# Mutating a minibinder against a bacterial DUF86 domain-containing protein

Target sequence: MRPEDTVRLRHLTEAATKAIGYSTDRTRADLDSDELLRLGLTKLVEIVGEAAKQVSPEVRTSYPEVPWTAAARMRDRLIHHYFDINLDLLWQTVTTDLPQLLAALPDIDDADPDLV

Starting binder sequence: SEEIRKLMKKLLKLIRKKFRKVAKKSKKGEDKKVVESEYQKIGSIYVKLQDLAENGELTEDKAKALIKEVQ

Backbone model:
Amino acid sequence: MRPEDTVRLRHLTEAATKAIGYSTDRTRADLDSDELLRLGLTKLVEIVGEAAKQVSPEVRTSYPEVPWTAAARMRDRLIHHYFDINLDLLWQTVTTDLPQLLAALPDIDDADPDLV
Amino acid sequence: SEEIRKLMKKLLKLIRKKFRKVAKKSKKGEDKKVVESEYQKIGSIYVKLQDLAENGELTEDKAKALIKEVQ
Repeated sequence: MRPEDTVRLRHLTEAATKAIGYSTDRTRADLDSDELLRLGLTKLVEIVGEAAKQVSPEVRTSYPEVPWTAAARMRDRLIHHYFDINLDLLWQTVTTDLPQLLAALPDIDDADPDLV
Repeated sequence: SEEIRKLMKKLLKLIRKKFRKVAKKSKKGEDKKVVESEYQKIGSIYVKLQDLAENGELTEDKAKALIKEVQ
């Protein structure tokens, strides 16, 4: 696995895990009332999507069970007309799709331990 | 420090293993709210780690304690 792909997978894992963690003790309704939470989760989903887009074809081919296309499109799926965010889909993304993505990812602990 | 970076990488590995275990429960028909709570617990441990690191408060003992919470 290329060092660049290891970094991308780490960033994806960190952003997804953080988003899941920020949803702790929250409800779907909090996305309506808490702008900081709403914007923060949206940004973290964007980071996940960007990392997934940047993963090389070699990794995608080696791990076809990972939903790379769905991950890459996560943020785009949230956007409605006039750049409104679909909050039901945001909540589903954070509470269901991100955990499933993380469960499907390849083991990246074979990467160089000096990579941050 | 080098030890803390090593522990953080170990924590990420354990987090992904734990997500896989919870995903198996979901496929076996575990209650959706229980599954969501388990995922959120795992994620909250990582958030605690990151907060400590950003505030300069992360020690080896604290990192090891968070690793044990995931296990």

All structures here are predictions, and the binding outcomes are computed from them rather than measured.

## 1. A23V

Is the A23V variant predicted to be the better binder? Yes, it is predicted better than the starting design. In the binder's first helix, A23 only grazes target A103, whereas valine rests against both Q100 and A103. Its extra methyl groups probably fill spare room. This design becomes the reference, the best so far, on which further mutations are made.

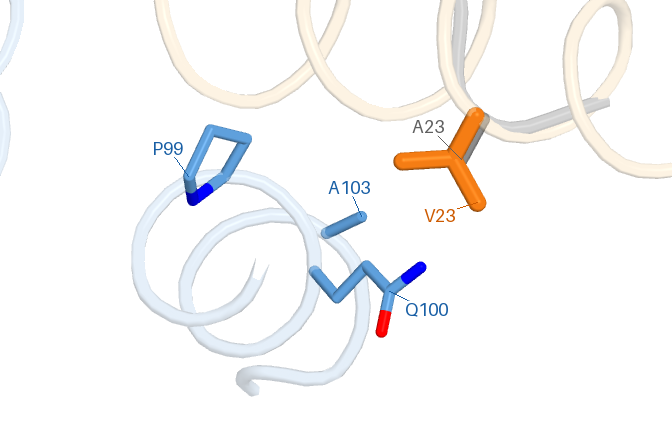
A23V beside target P99, Q100 and A103, with the old side chain gray, the new one orange and target residues blue. Only one of the repeated predictions is pictured each time, with dashes for its possible hydrogen bonds; the description keeps to bonds found in a majority of the models.

## 2. E2Y+G43H

Is complex formation predicted to be favored or disfavored by E2Y+G43H? Strongly disfavored, with no reliable binding pose. Binder E2 has no lasting target contact, while G43, in the second helix, lies close to target T17, I20 and G21. A histidine ring may not fit there, although neither mutation is tested alone.

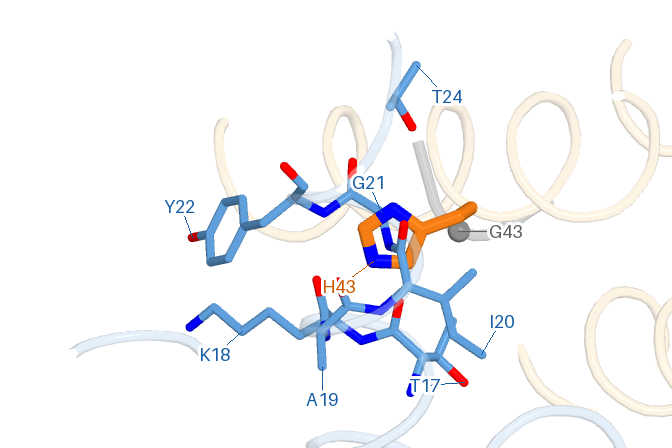
G43H, laid onto the earlier design's pose, near target T17, I20 and G21.

## 3. R16K+E36A

How does R16K+E36A affect predicted binding strength? It falls sharply, and the complex cannot be modelled with confidence. In the reference, binder R16 lies against target T13, L105 and I108, and E36 against T95. Lysine keeps the positive charge, but alanine removes most of a side chain and may leave T95 uncovered.

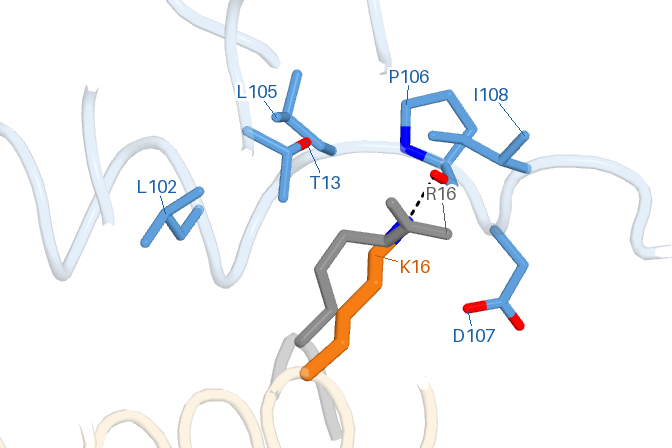
R16K near target T13, L105 and I108.

## 4. K9Y+R20N+V23T

Would swapping the reference for K9Y+R20N+V23T improve predicted binding? No, it is a large setback. Binder Y9 touches target R10 but gives up lysine's salt bridge to D110. N20 loses arginine's salt bridge to target D107 and its hydrogen bonds to the A103 and L105 backbone. The more polar T23 only brushes the patch valine covers. Any of these losses could contribute.

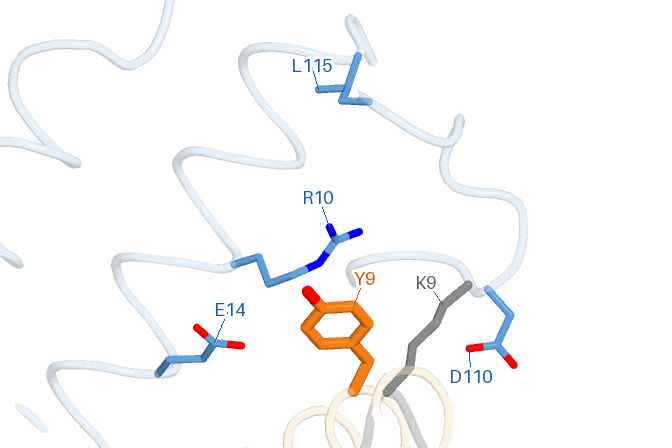
K9Y near target R10 and D110.

## 5. L12R+Q40T

Does L12R+Q40T reduce predicted binding? Yes, severely. Binder L12 rests on target R10 and E14, and arginine instead brings a like charge near R10. In the second helix, the shorter T40 keeps its backbone hydrogen bond to target T24 but loses glutamine's hydrogen bonds to S23. Both repulsion and lost bonding are plausible causes.

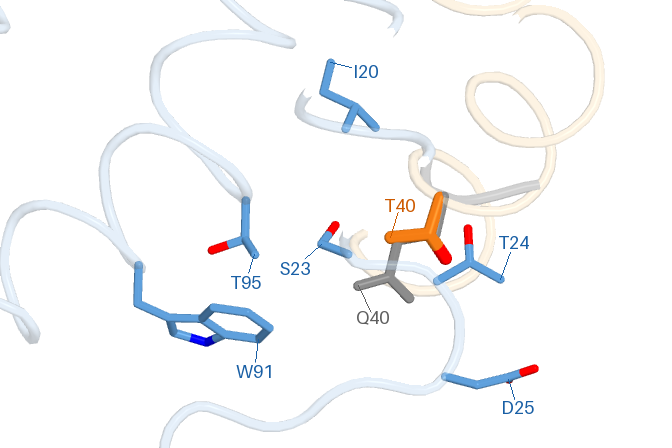
Q40T near target S23 and T24.

## 6. L11I+R16K+E36I

Is L11I+R16K+E36I expected to bind better than the reference? Yes, and it becomes the new reference, keeping A23V. Binder K16 forms a salt bridge with target D107 and hydrogen bonds to the L105 and P106 backbone. I36 replaces glutamate against target T95 with a nonpolar surface, while position 11 stays off the interface. No mutation is isolated, but R16K also appears in design 3, so that loss more likely involves E36A.

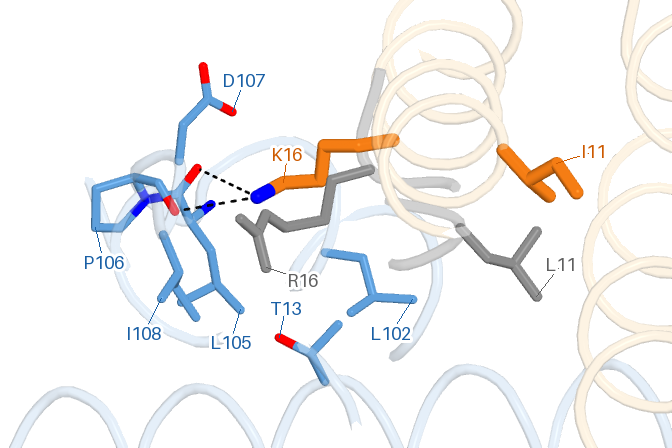
R16K and L11I, with target L105, P106 and D107.

## 7. K9R+Q40R

Is K9R+Q40R predicted to favor or disfavor the complex? It strongly disfavors it, leaving no dependable pose. Binder K9 touches target P113 in the reference, and arginine preserves its charge. Q40R is the more drastic change, putting a long, charged group where an amide bonds to target S23. That makes it the likelier cause, though the pair is not separated.

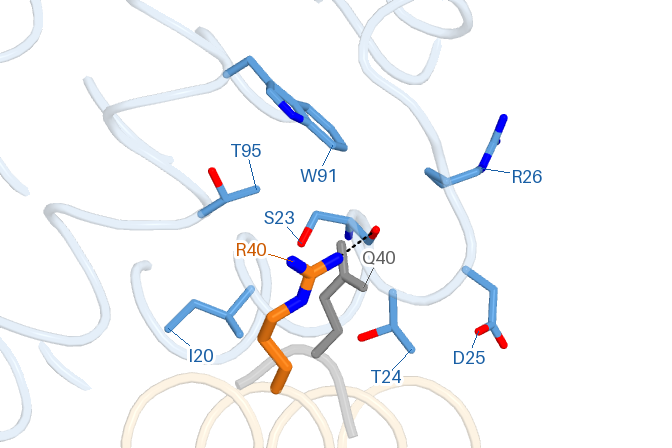
Q40R near target S23, T24 and R26.

## 8. I36N

What does I36N do to predicted binding strength? It decreases it greatly, and no convincing pose emerges. Binder I36 leans on target T95. Glutamate and isoleucine both support a modelled complex, whereas designs with alanine or asparagine do not. The position may need enough hydrocarbon to reach the threonine, which even glutamate's stem can supply.

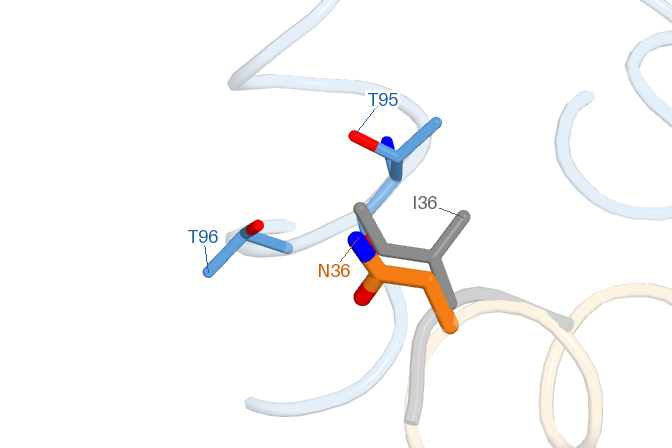
I36N beside target T95 and T96.

## 9. R20Q+Q40M+L49Q

Would moving to R20Q+Q40M+L49Q be a predicted improvement? No, a setback. Binder Q20 still hydrogen bonds to the target A103 backbone but loses the L105 bond and the D107 salt bridge. M40 reaches target W91 at the expense of the hydrogen bonds to S23, and Q49 gives up leucine's contact with target L115. The added packing apparently does not repay these losses.

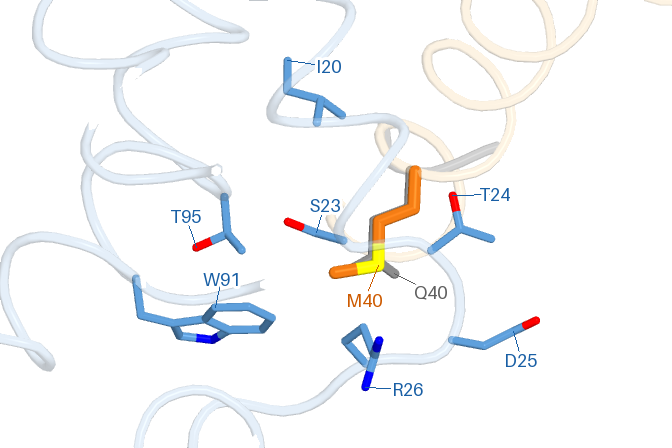
Q40M near target S23, T24 and W91.

## 10. R5Y

Does R5Y reduce predicted binding? No, binding holds about level, and the reference stays. Near the start of the binder's first helix, a salt bridge to target D112 is traded for ring contact with P113, while binder M8 and Y46 lose touch with target L115. These contacts with the target's tail seem exchangeable.

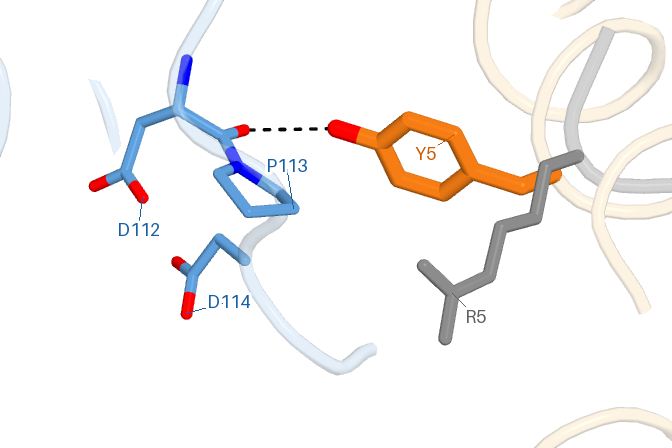
R5Y beside target D112, P113 and D114.

## 11. L12R+F19Q

Is L12R+F19Q predicted to be the better binder? No, it is predicted far worse, and the pose shifts. Binder F19 nestles among target T17, I20, P99 and L102, whereas glutamine offers only a hydrogen bond to T17. R12 also loses leucine's contact with target P113. Removing the ring probably leaves a largely nonpolar patch unfilled, though L12R may share the cost.

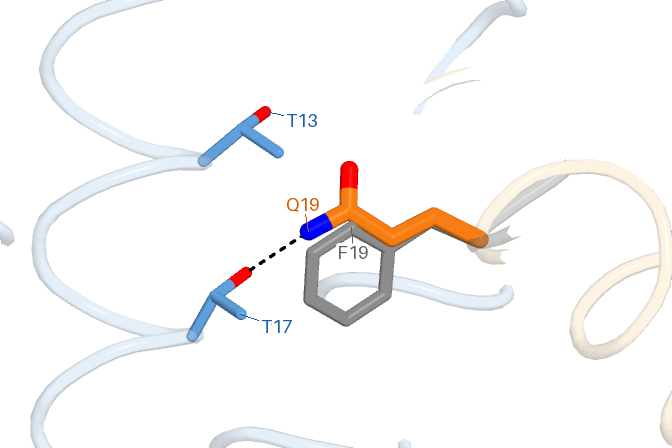
F19Q near target T13 and T17, with the old binder laid onto the new pose.

## 12. L12W+V23H+L49V

Is complex formation expected to be favored or disfavored by L12W+V23H+L49V? Strongly disfavored. Binder W12 meets target T13 instead of P113, H23 keeps valine's partners Q100 and A103, and the shorter V49 no longer reaches L115. Binder F19 also loses target P99, so the larger rings may disturb how the first helix sits.

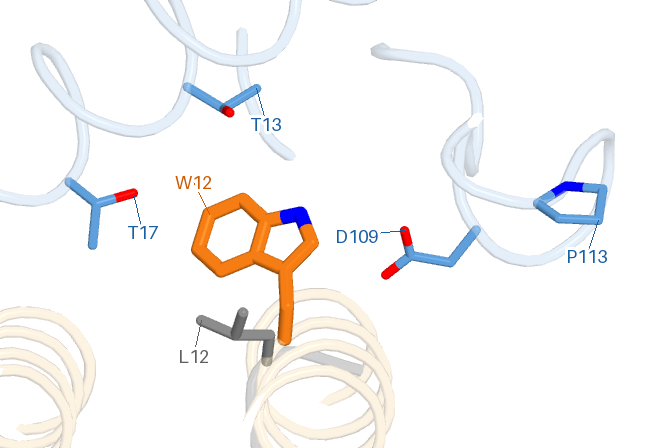
L12W near target T13 and P113.

## 13. F19Y+Y39F

How does predicted binding strength respond to F19Y+Y39F? It drops steeply. One binder ring gains a hydroxyl and the other loses one. Y19 keeps target I20, P99 and L102 and trades T17 for A103, while F39 still lies on P99. These modest contact changes do not explain so large a loss.

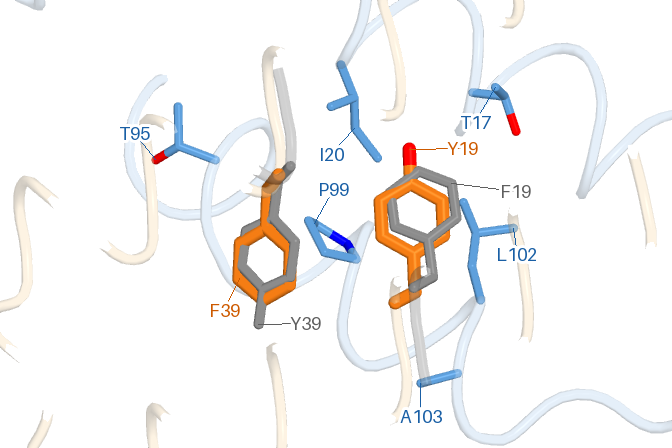
F19Y and Y39F near target I20, P99 and L102.

## 14. R20Y

Would replacing the reference with R20Y improve predicted binding? No, it is a major setback. Binder Y20 still touches target A103, but the salt bridge to D107 and the hydrogen bonds to the A103 and L105 backbone disappear. Together with the asparagine and glutamine designs, this suggests that arginine's reach, charge and hydrogen-bond donors matter more here than bulk.

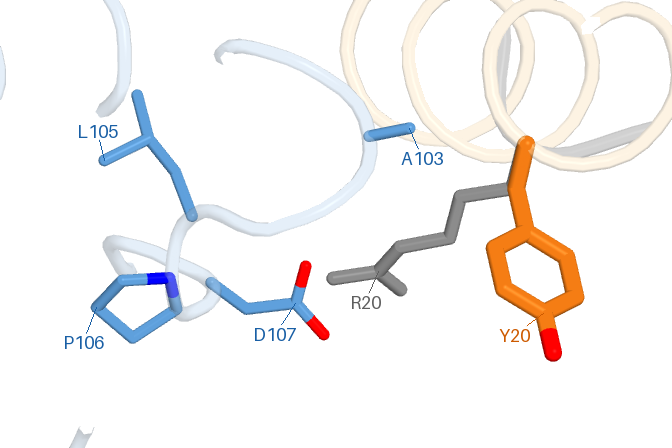
R20Y near target A103, L105 and D107.

## 15. F19Y

Does F19Y alone reduce predicted binding? No, it holds about steady, and the reference is unchanged. The binder's tyrosine loses target T17 but still covers I20, P99 and L102, so this patch appears to accept either ring. The loss in design 13 therefore points to Y39F, alone or in combination with F19Y.

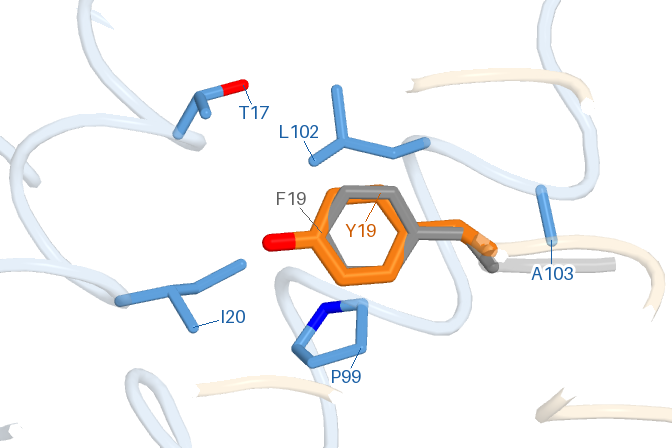
F19Y among target T17, I20, P99 and L102.

## 16. M8V+Q50K

Is M8V+Q50K predicted to outperform the reference? Yes, and both mutations are carried into the new reference. Binder V8 keeps methionine's contact with target L115. From the second helix, K50 settles against that same leucine, which glutamine only skims. Valine and lysine's hydrocarbon stem may enclose it more snugly, but their contributions cannot be separated.

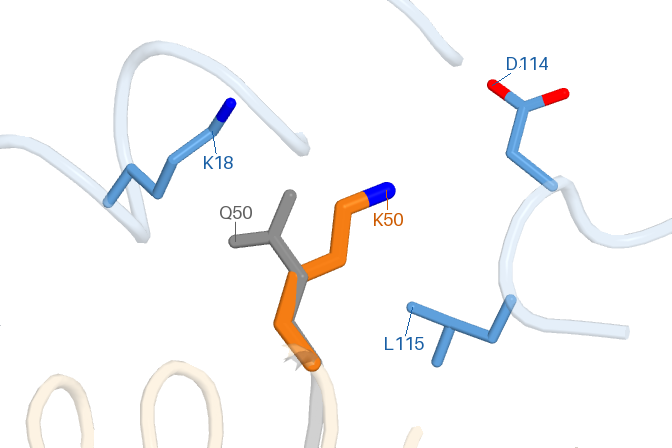
Q50K near target K18, D114 and L115.

## 17. Y39R+K50Y

Is Y39R+K50Y predicted to favor or disfavor complex formation? It heavily disfavors it, and the binder's placement becomes uncertain. In the reference, binder Y39 lies on target P99 and K50 on L115. Aromatic rings pack well against proline, so a charged, flexible arginine may be a poor substitute, although K50Y could also contribute.

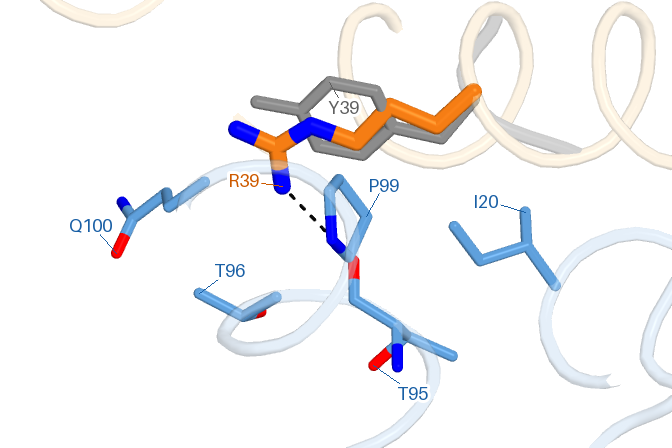
Y39R near target T95, P99 and Q100.

## 18. K9R+S37K+K50Q

What is the impact of K9R+S37K+K50Q on predicted binding strength? It is essentially unaffected, so the reference stands. Binder R9 gains a hydrogen bond to the backbone of target A111, which lysine hardly reaches. Position 37 stays off the interface, and Q50 touches target K18 as well as L115. Lysine thus seems dispensable at 50, and the tolerance of K9R strengthens the case against Q40R in design 7.

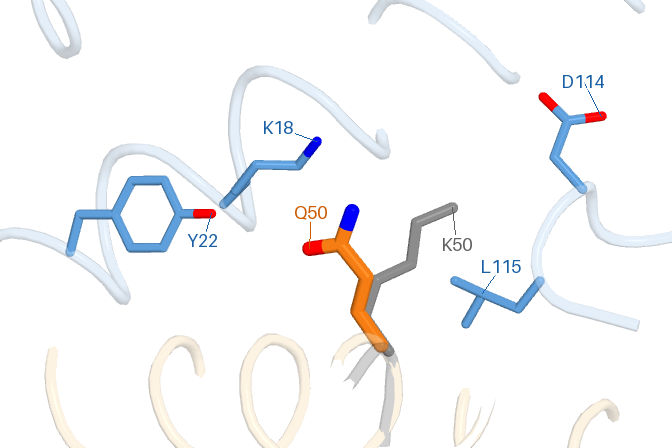
K50Q near target K18 and L115.

## 19. R5K+V8L+Y46L

Would exchanging the reference for R5K+V8L+Y46L improve predicted binding? No, it is a large step back. Binder K5 loses arginine's hydrogen bond to the target A111 backbone, and L8 loses valine's contact with L115. Y46 spans target E14, T17 and K18, whereas leucine reaches only T17. A new salt bridge from binder K50 to target E14 does not compensate. The missing ring is a plausible cause, but it is not isolated.

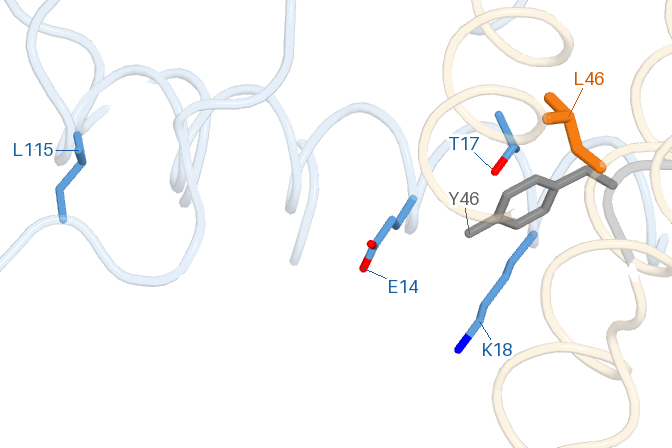
Y46L near target E14, T17 and K18.

## What the predictions favor

Design 16 is the best overall, carrying M8V+L11I+R16K+A23V+E36I+Q50K. It has a confidently modelled interface and is predicted to bind far better than the starting design.

Final binder sequence: SEEIRKLVKKILKLIKKKFRKVVKKSKKGEDKKVVISEYQKIGSIYVKLKDLAENGELTEDKAKALIKEVQ

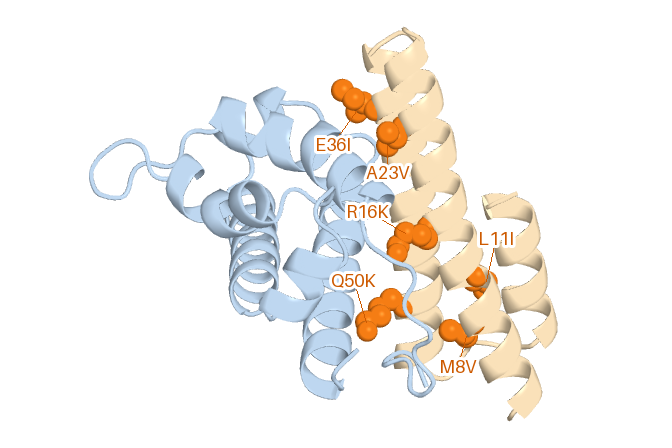
The final complex, with the target pale blue, the binder pale orange and side chains that differ from the start as orange spheres.

On the binder's first helix, the predictions favor phenylalanine or tyrosine at 19 over target I20, P99 and L102, and valine at 23 against Q100 and A103. Position 20 favors arginine, which reaches target D107 and the nearby backbone, with lysine at 16 bonding alongside it.

On the second helix, they favor isoleucine at 36 against target T95, tyrosine at 39 on P99, glutamine at 40 bonding to S23, and tyrosine at 46 across E14, T17 and K18. Binder V8, L12, L49 and K50 gather around target L115, while positions 5, 9 and 50 allow some variety.

The clearest changes to avoid are asparagine at binder position 36 and tyrosine at 20, each predicted to be very costly alone. Combined mutations also caution against alanine at 36, arginine or tryptophan at 12, a polar residue in place of the ring at 19, bulk at 43, and replacing Y39, Q40 or Y46.